The target is DNA distortion polypeptide 3 from Gammaproteobacteria, or possibly one domain of it: MKYLVKEFINEKYSKAVNILKDNLKEHYHVFYGVRLSEILFPTSEYGTDAFFKEFELINSVILPLVIFDFIDRKPIMVIGFEEVPGIDSLIDSGMEVVFLDGLSDLLLVEKLMPLFD

The starting design is a 73-residue minibinder: SDLELIEADETLPPGYRKLARRFRRFMRVAERALDRLKRDGSPREDILEVSEAAVDQTERYPEELAEMKRRIQ

Structure prediction before any mutation:
């Protein structure tokens, strides 16, 4: 046997994804487990040591929830139930980062309400 | 319901209509979230957490509305 299927997402994030999918406006989509290098790119010159170091840093980070705007085809918000890895890079890029303490915060966070239908 | 009537009433100040719209959206999201959790067989504590948050917000709406009425008058 060469490979085993692993548990991709825990119960709390699974419930959050389902609630978000039920309520987000049609052009917003939520994804789980997006690597930070999928949504950020270094500003250093390509091929330099600085570029490579910066890319390795963001390529080592896997994000919890990311909301994408499919009209603009860009990420707009990162959401986590624990401290979001790579938060400094996200904030520096102008990304919205939301911390939830529990499932009920999906109803209460002011930043999420405008995204709901 | 009453929230829908308030939101549609152009004789009310914009603040009233916006508050009603915001609360209607909240109630819709809360209802859908609870329905989802129940349908998926979620533990009772998750359902209670969400339902209690929804109840708390429902109890706050009359106070927010009353405060807004005082500011307008």
């Amino acid at each position: 046997m060469k490979y085993l299927v692993k548990e991709f997402i825990n119960e709390k994030y699974s419930k959050a994804v389902n609630i978000l999918k039920d309520n987000l406006k049609e052009h917003y989509h939520v994804f789980y487990g997006v690597r930070l290098s999928e949504i950020l790119f270094p500003t250093s010159e390509y091929g330099t040591d600085a570029f490579f170091k910066e890319f390795e840093l963001i390529n080592s980070v896997i994000l919890p929830l990311v909301i994408f705007d499919f009209i603009d085809r860009k990420p707009i918000m990162v959401i986590g139930f624990e401290e979001v890895p790579g938060i400094d890079s996200l904030i520096d890029s102008g990304m919205e980062v939301v911390f939830l303490d529990g499932l009920s915060d999906l109803l209460l966070v002011e930043k999420l309400m405008p995204l709901f239908d | 319901s009453d929230l829908e009537l308030i939101e549609a009433d152009e004789t009310l100040p914009p603040g009233y209509r916006k508050l009603a719209r915001r609360f209607r959206r909240f109630m819709r999201v809360a209802e859908r979230a609870l329905d989802r959790l129940k349908r998926d067989g979620s533990p009772r504590e998750d359902i209670l957490e969400v339902s209690e948050a929804a109840v708390d917000q429902t109890e706050r709406y009359p106070e927010e509305l009353a405060e807004m009425k005082r500011r307008i008058q």

The site on the target includes a mostly polar helical stretch (K15, N18, I19, D22, N23) and a more hydrophobic region (L103, S104, L107, L108, E110, M113), followed by F116 and D117 in a loop. The binder meets it with helices 2 and 3. Every structure and binding effect described here is a computed prediction, not a measurement. Each mutant is made from the baseline, the best design so far.

## Mutant 1

R32K, R36Q and A53N leave a much weaker predicted binder. In the baseline, binder R36 forms a salt bridge with target D22, R32 lies against target N23, and A53 meets target L108. The mutant cannot be placed reliably. Glutamine lacks the charge to pair with D22, which may contribute, but the three effects cannot be separated.

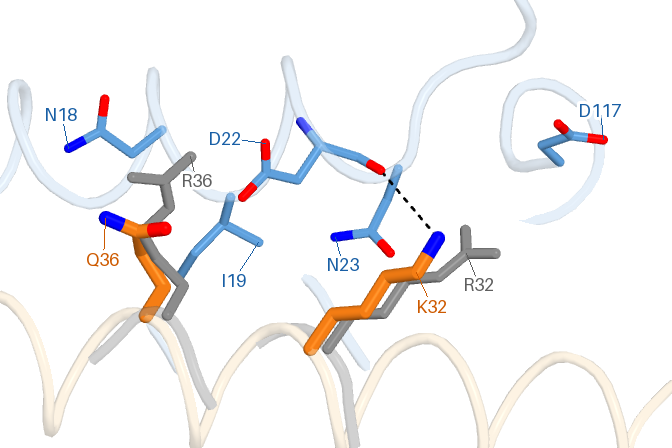
R36Q and R32K near target N18, D22 and N23, with old side chains gray, new ones orange and target residues blue. Dashes in these pictures mark polar contacts in a single prediction; the description keeps to bonds found in a majority of the models.

## Mutant 2

F26Y and V29Q in the binder: a poorer predicted binder than the baseline. Y26 keeps target L107 and adds L108, while Q29 adds target L107 to N23 and F116. Binder V50, however, loses target L103 and L107. Both swaps bring polar groups against leucines, which may cost more than the added contact returns.

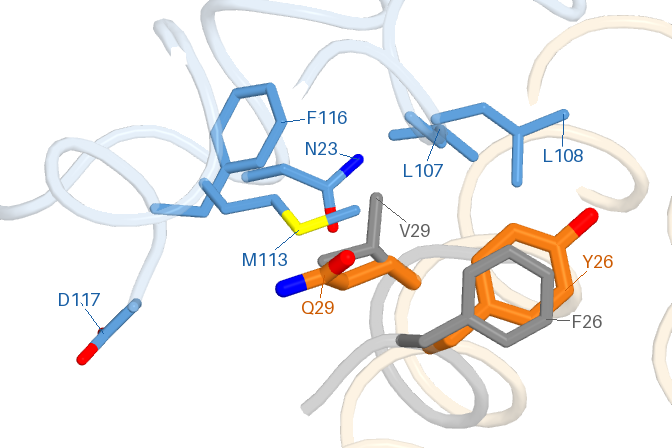
V29Q and F26Y near target N23, L107, L108 and F116.

## Mutant 3

After P43A and D46S, the binder is predicted to hold the target more loosely than the baseline does. Binder D46 pairs with target K15 and rests on L103. S46 instead hydrogen-bonds to target D22 and N23 as the binder shifts, and binder A33 leaves target I19. The salt bridge may help hold the helices in register.

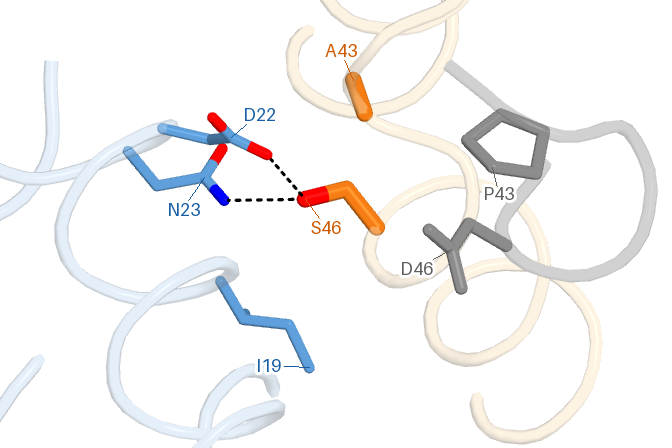
D46S and P43A near target I19, D22 and N23, with the old binder overlaid on the new pose.

## Mutant 4

R36N, S42D and Q57M make the binder far weaker in prediction, with no dependable bound arrangement. In the baseline, loop residue S42 only grazes target K15, and Q57 sits against target L108. Removing the charge that R36 offers target D22 is again a plausible cause, though not an isolated one.

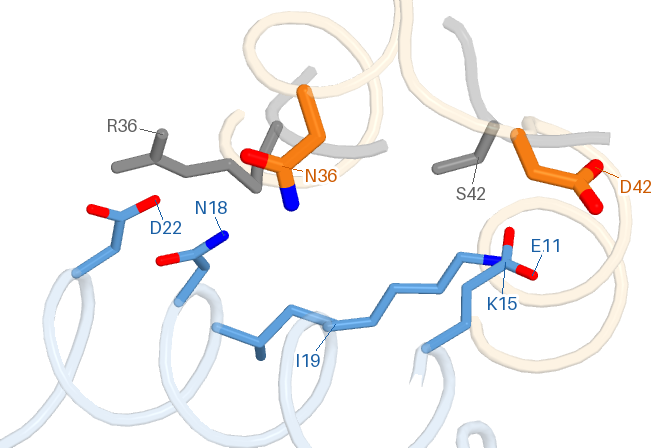
R36N and S42D near target K15, N18 and D22, overlaid on the baseline pose.

## Mutant 5

P43D and V50K in the binder: expect a much poorer binder than the baseline. P43 only brushes target K15, whereas V50 nestles against target L103 and L107. No trustworthy complex emerges, but lysine would presumably pay heavily to bury its charge between those leucines.

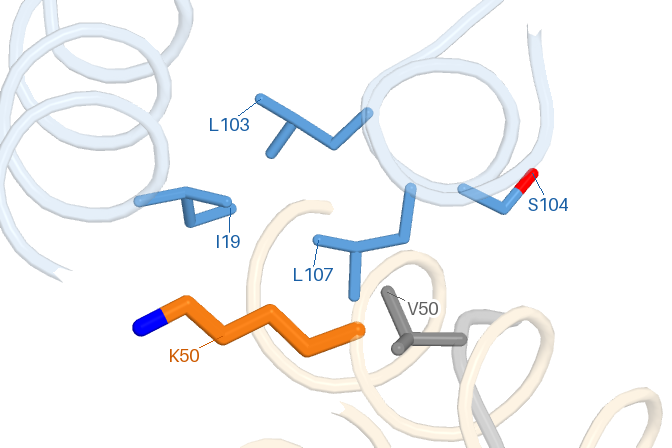
V50K near target I19, L103, S104 and L107.

## Mutant 6

After R25L and R32Y, the modelled hold on the target is far looser, and the binder's position is uncertain. Binder R25 lies along target M113 and F116 and hydrogen-bonds to the M113 backbone, although it sits near the like charge of target K25. Leucine cannot make that bond, and Y32 puts a rigid ring where a flexible arginine meets target N23. Either swap could be responsible.

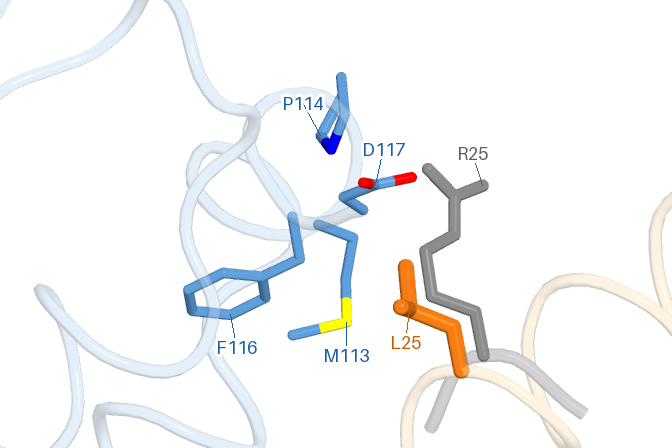
R25L near target M113, P114, F116 and D117.

## Mutant 7

A30L, R32K and A53D leave a far weaker predicted binder that finds no convincing fit. Binder A30 and A53 face target L107 and L108, respectively. Leucine may crowd the first spot, and aspartate brings charge to the second. R32K also appears in mutant 1, but neither case tests it alone.

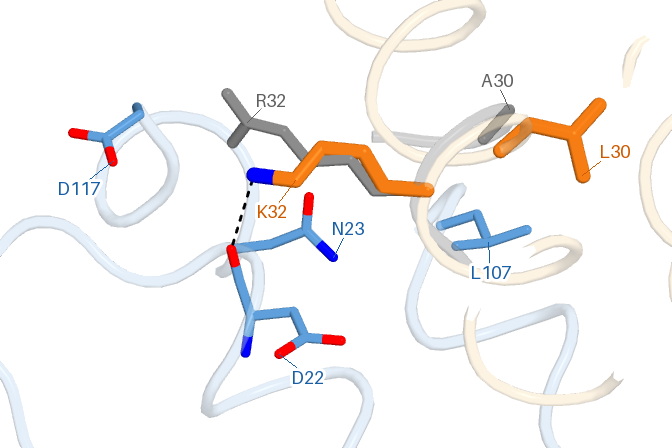
R32K and A30L near target D22, N23, L107 and D117.

## Mutant 8

D2E and P43S in the binder: a better predicted binder than the baseline. Position 2, in helix 1, has no lasting target contact either way, and S43 skims target K15 as proline does. Elsewhere, binder R32 gains a hydrogen bond to the target D117 backbone and D40 gains one to target N18, while V50 loses target L107. A more flexible loop might let helix 2 settle differently, though the swaps' own contacts explain little. Both swaps enter the baseline.

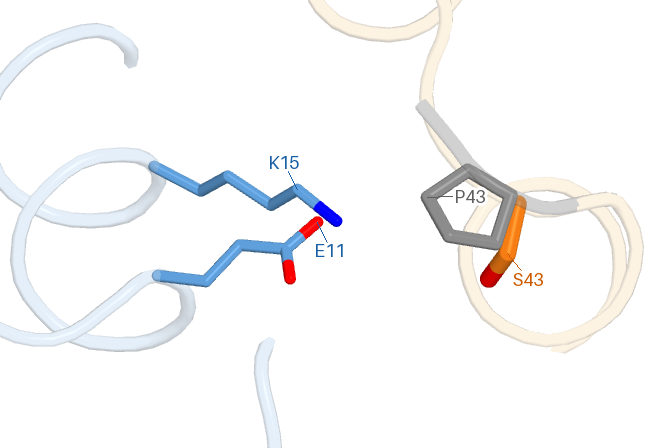
P43S near target E11 and K15.

## Mutant 9

After R22H and L37F, the binder is expected to hold on much more loosely than the new baseline. Binder R22 forms a salt bridge with target E110, and L37 fits against target K15 and I19. The mutant's contacts cannot be read with confidence. Mostly uncharged histidine probably gives up the bridge, and phenylalanine may be too bulky.

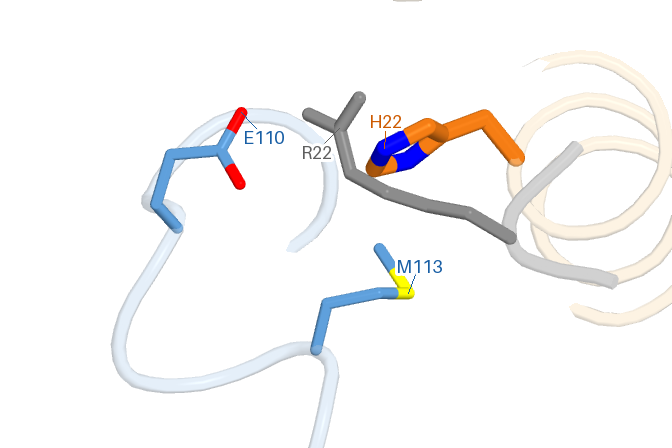
R22H near target E110 and M113, overlaid on the baseline pose.

## Mutant 10

F26L and S42R leave a much weaker computed binder, with no settled placement. Binder F26 covers target L107, and a smaller leucine may cover it less well. Arginine at 42 also brings positive charge toward target K15, so lost packing and repulsion are both candidates.

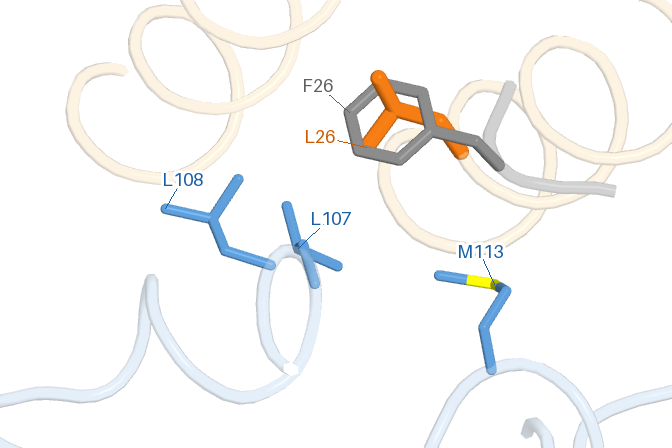
F26L near target L107, L108 and M113, overlaid on the baseline pose.

## Mutant 11

R36E and L37R in the binder: predicted to be far poorer than the baseline. Without a reliable complex, the old contacts are the guide. Glutamate puts a negative charge where R36 pairs with target D22, and arginine puts a positive one where L37 meets target K15 and I19. Both could repel their neighbours.

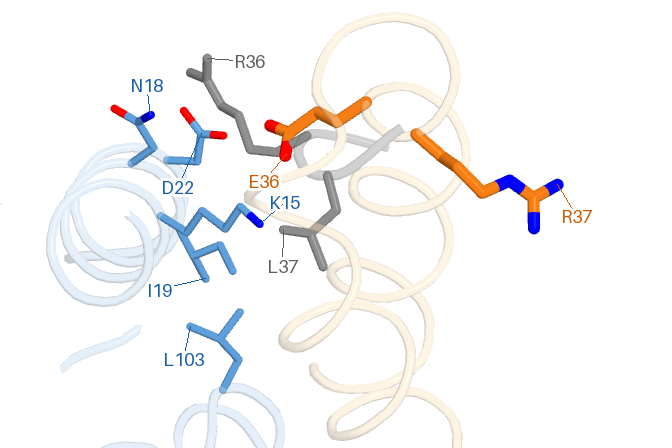
R36E and L37R near target K15, I19 and D22, overlaid on the baseline pose.

## Mutant 12

After F26R and A53D, the predicted grip is far looser, and no clear binding mode appears. Binder F26 rests on target L107, while A53 now lightly touches target S104 and L108. As in mutant 5, the swaps direct charge at leucines, which probably cannot compensate for the water it must shed.

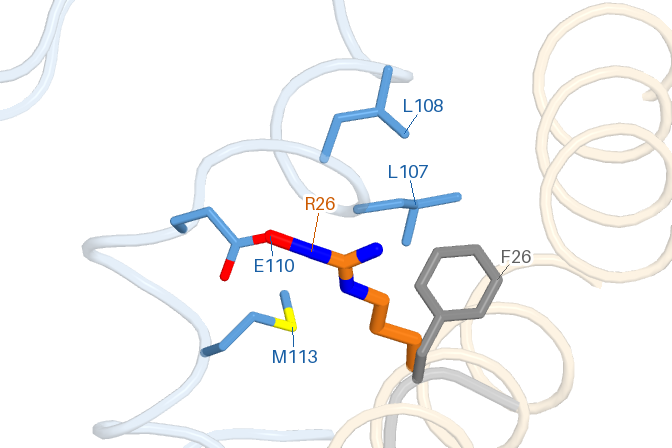
F26R near target L107, L108, E110 and M113.

## Mutant 13

V29T and R36L leave the binder much weaker in prediction. T29 keeps target N23 and F116 and adds L107. L36 lies against target N18, I19 and D22 but forms no salt bridge, and binder R25 loses target M113 and F116. Every mutant that replaces R36 fares badly, suggesting that its charge matters, although each carries other swaps too.

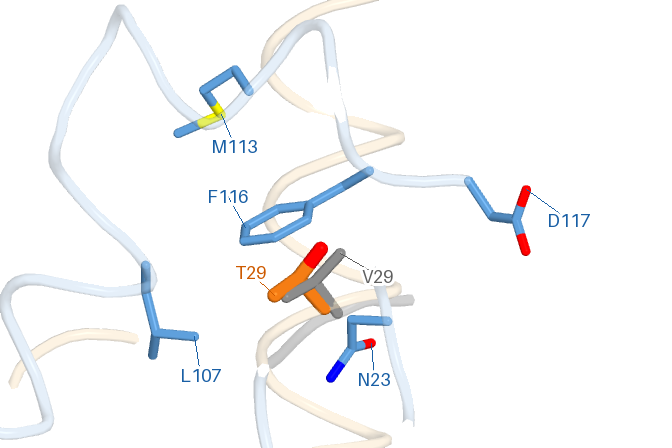
V29T near target N23, L107 and F116.

## Mutant 14

R25I, E31A and L34V in the binder: expected to bind better than the baseline. I25 keeps target F116 while giving up arginine's backbone hydrogen bond to target M113. Binder positions 31 and 34 make no lasting target contact before or after. Binder V50 regains target L107, and R32 loses a hydrogen bond to target N23.

Isoleucine plausibly suits the aromatic ring of F116, but the other two swaps may share the credit. Arginine is evidently dispensable at 25, which casts more suspicion on R32Y in mutant 6, though leucine and isoleucine differ in shape. All three swaps carry forward.

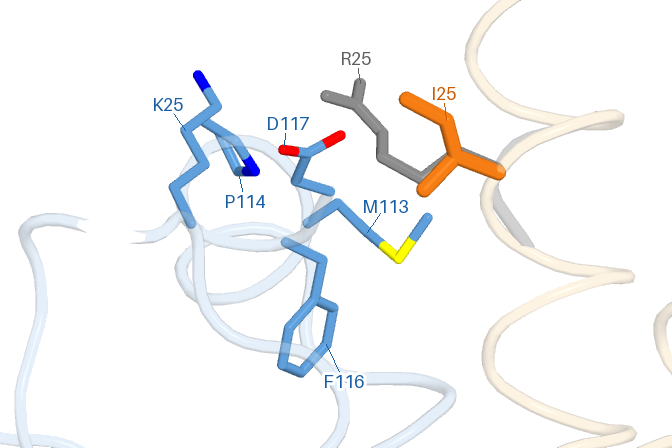
R25I near target K25, M113 and F116.

## Mutant 15

After D40E, A54G and Q57E, the binder is modelled as holding on far more loosely than the baseline. E40 still hydrogen-bonds to target N18 and E57 still meets target L108, but G54 loses alanine's light touch on target L107. Binder L37 leaves target I19, and D46 and V50 leave target L103. Glycine may loosen helix 3, and charge beside L108 may add to the cost.

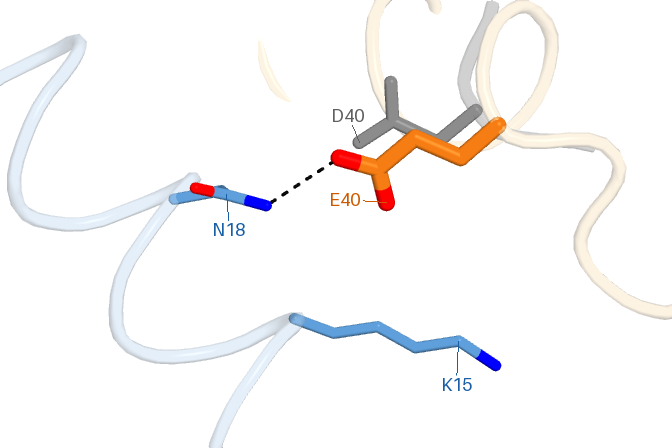
D40E near target K15 and N18.

## Mutant 16

P62R and I72G leave a stronger predicted binder. Neither position has a persistent target contact before or after, so the interface does not explain the gain. Replacing proline may steady helix 3, but that effect cannot be separated from the swap near the chain's end. Both join the baseline.

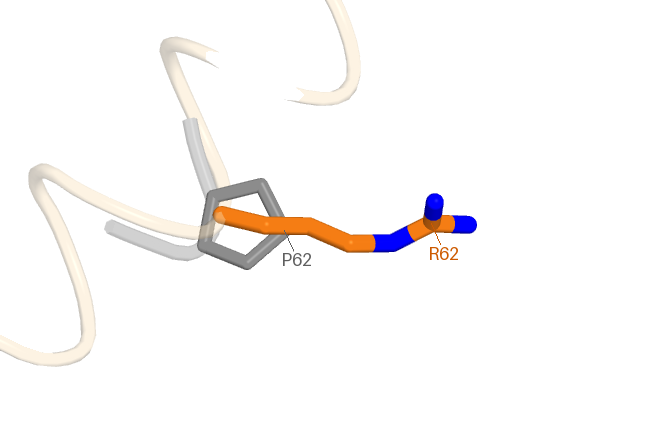
P62R, with no target residue close enough to draw.

## Mutant 17

V29L and A54F in the binder: a poorer predicted binder than the baseline. L29 adds target L107 to N23 and F116, and F54 presses on target S104 and L107, where alanine scarcely reaches L107. Yet binder I25, which meets target M113 and F116 in the current baseline, loses both. Extra bulk in the middle may lift the edge of the interface.

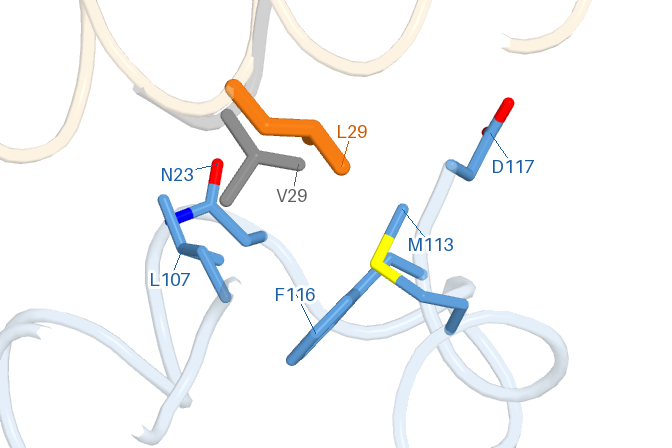
V29L near target N23, L107, M113 and F116.

## The resulting design and its lessons

The best design is mutant 16, which carries D2E, R25I, E31A, L34V, P43S, P62R and I72G. It has a confidently modelled interface and is predicted to bind far better than the start.

Its sequence is: SELELIEADETLPPGYRKLARRFRIFMRVAARAVDRLKRDGSSREDILEVSEAAVDQTERYREELAEMKRRGQ

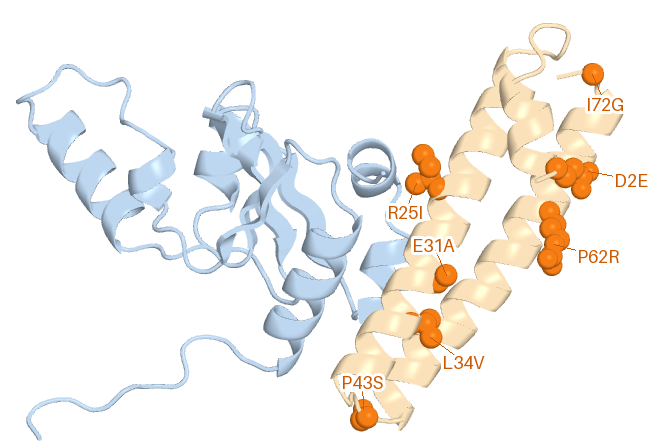
The final complex, with the target pale blue, the binder pale orange and side chains that differ from the start as orange spheres.

The predictions favor a closely fitted hydrophobic centre. Binder F26 and V50 cover target L107, with V50 also on L103. Binder I25 and V29 meet target F116, and A33 and L37 meet target I19. Compact side chains appear preferable at binder positions 29, 30, 53 and 54, as does a neutral one at 57 beside target L108.

Around that centre, they favor complementary charges: binder R36 with target D22, binder D46 with target K15, and binder R22 with target E110. Hydrogen bonds complete the rim, from binder R32 to the backbone of target D22 and D117, from D40 to target N18, and from E49 to target S104 and the L103 backbone.

Because the swaps come in groups, these preferences remain inferences. The predicted gains come from mutants that keep this network largely intact and mostly alter positions at its edge or away from it. The predictions disfavor removing the salt bridges, adding charged or polar groups against the target's leucines, crowding the centre, and placing glycine in the contacting part of helix 3.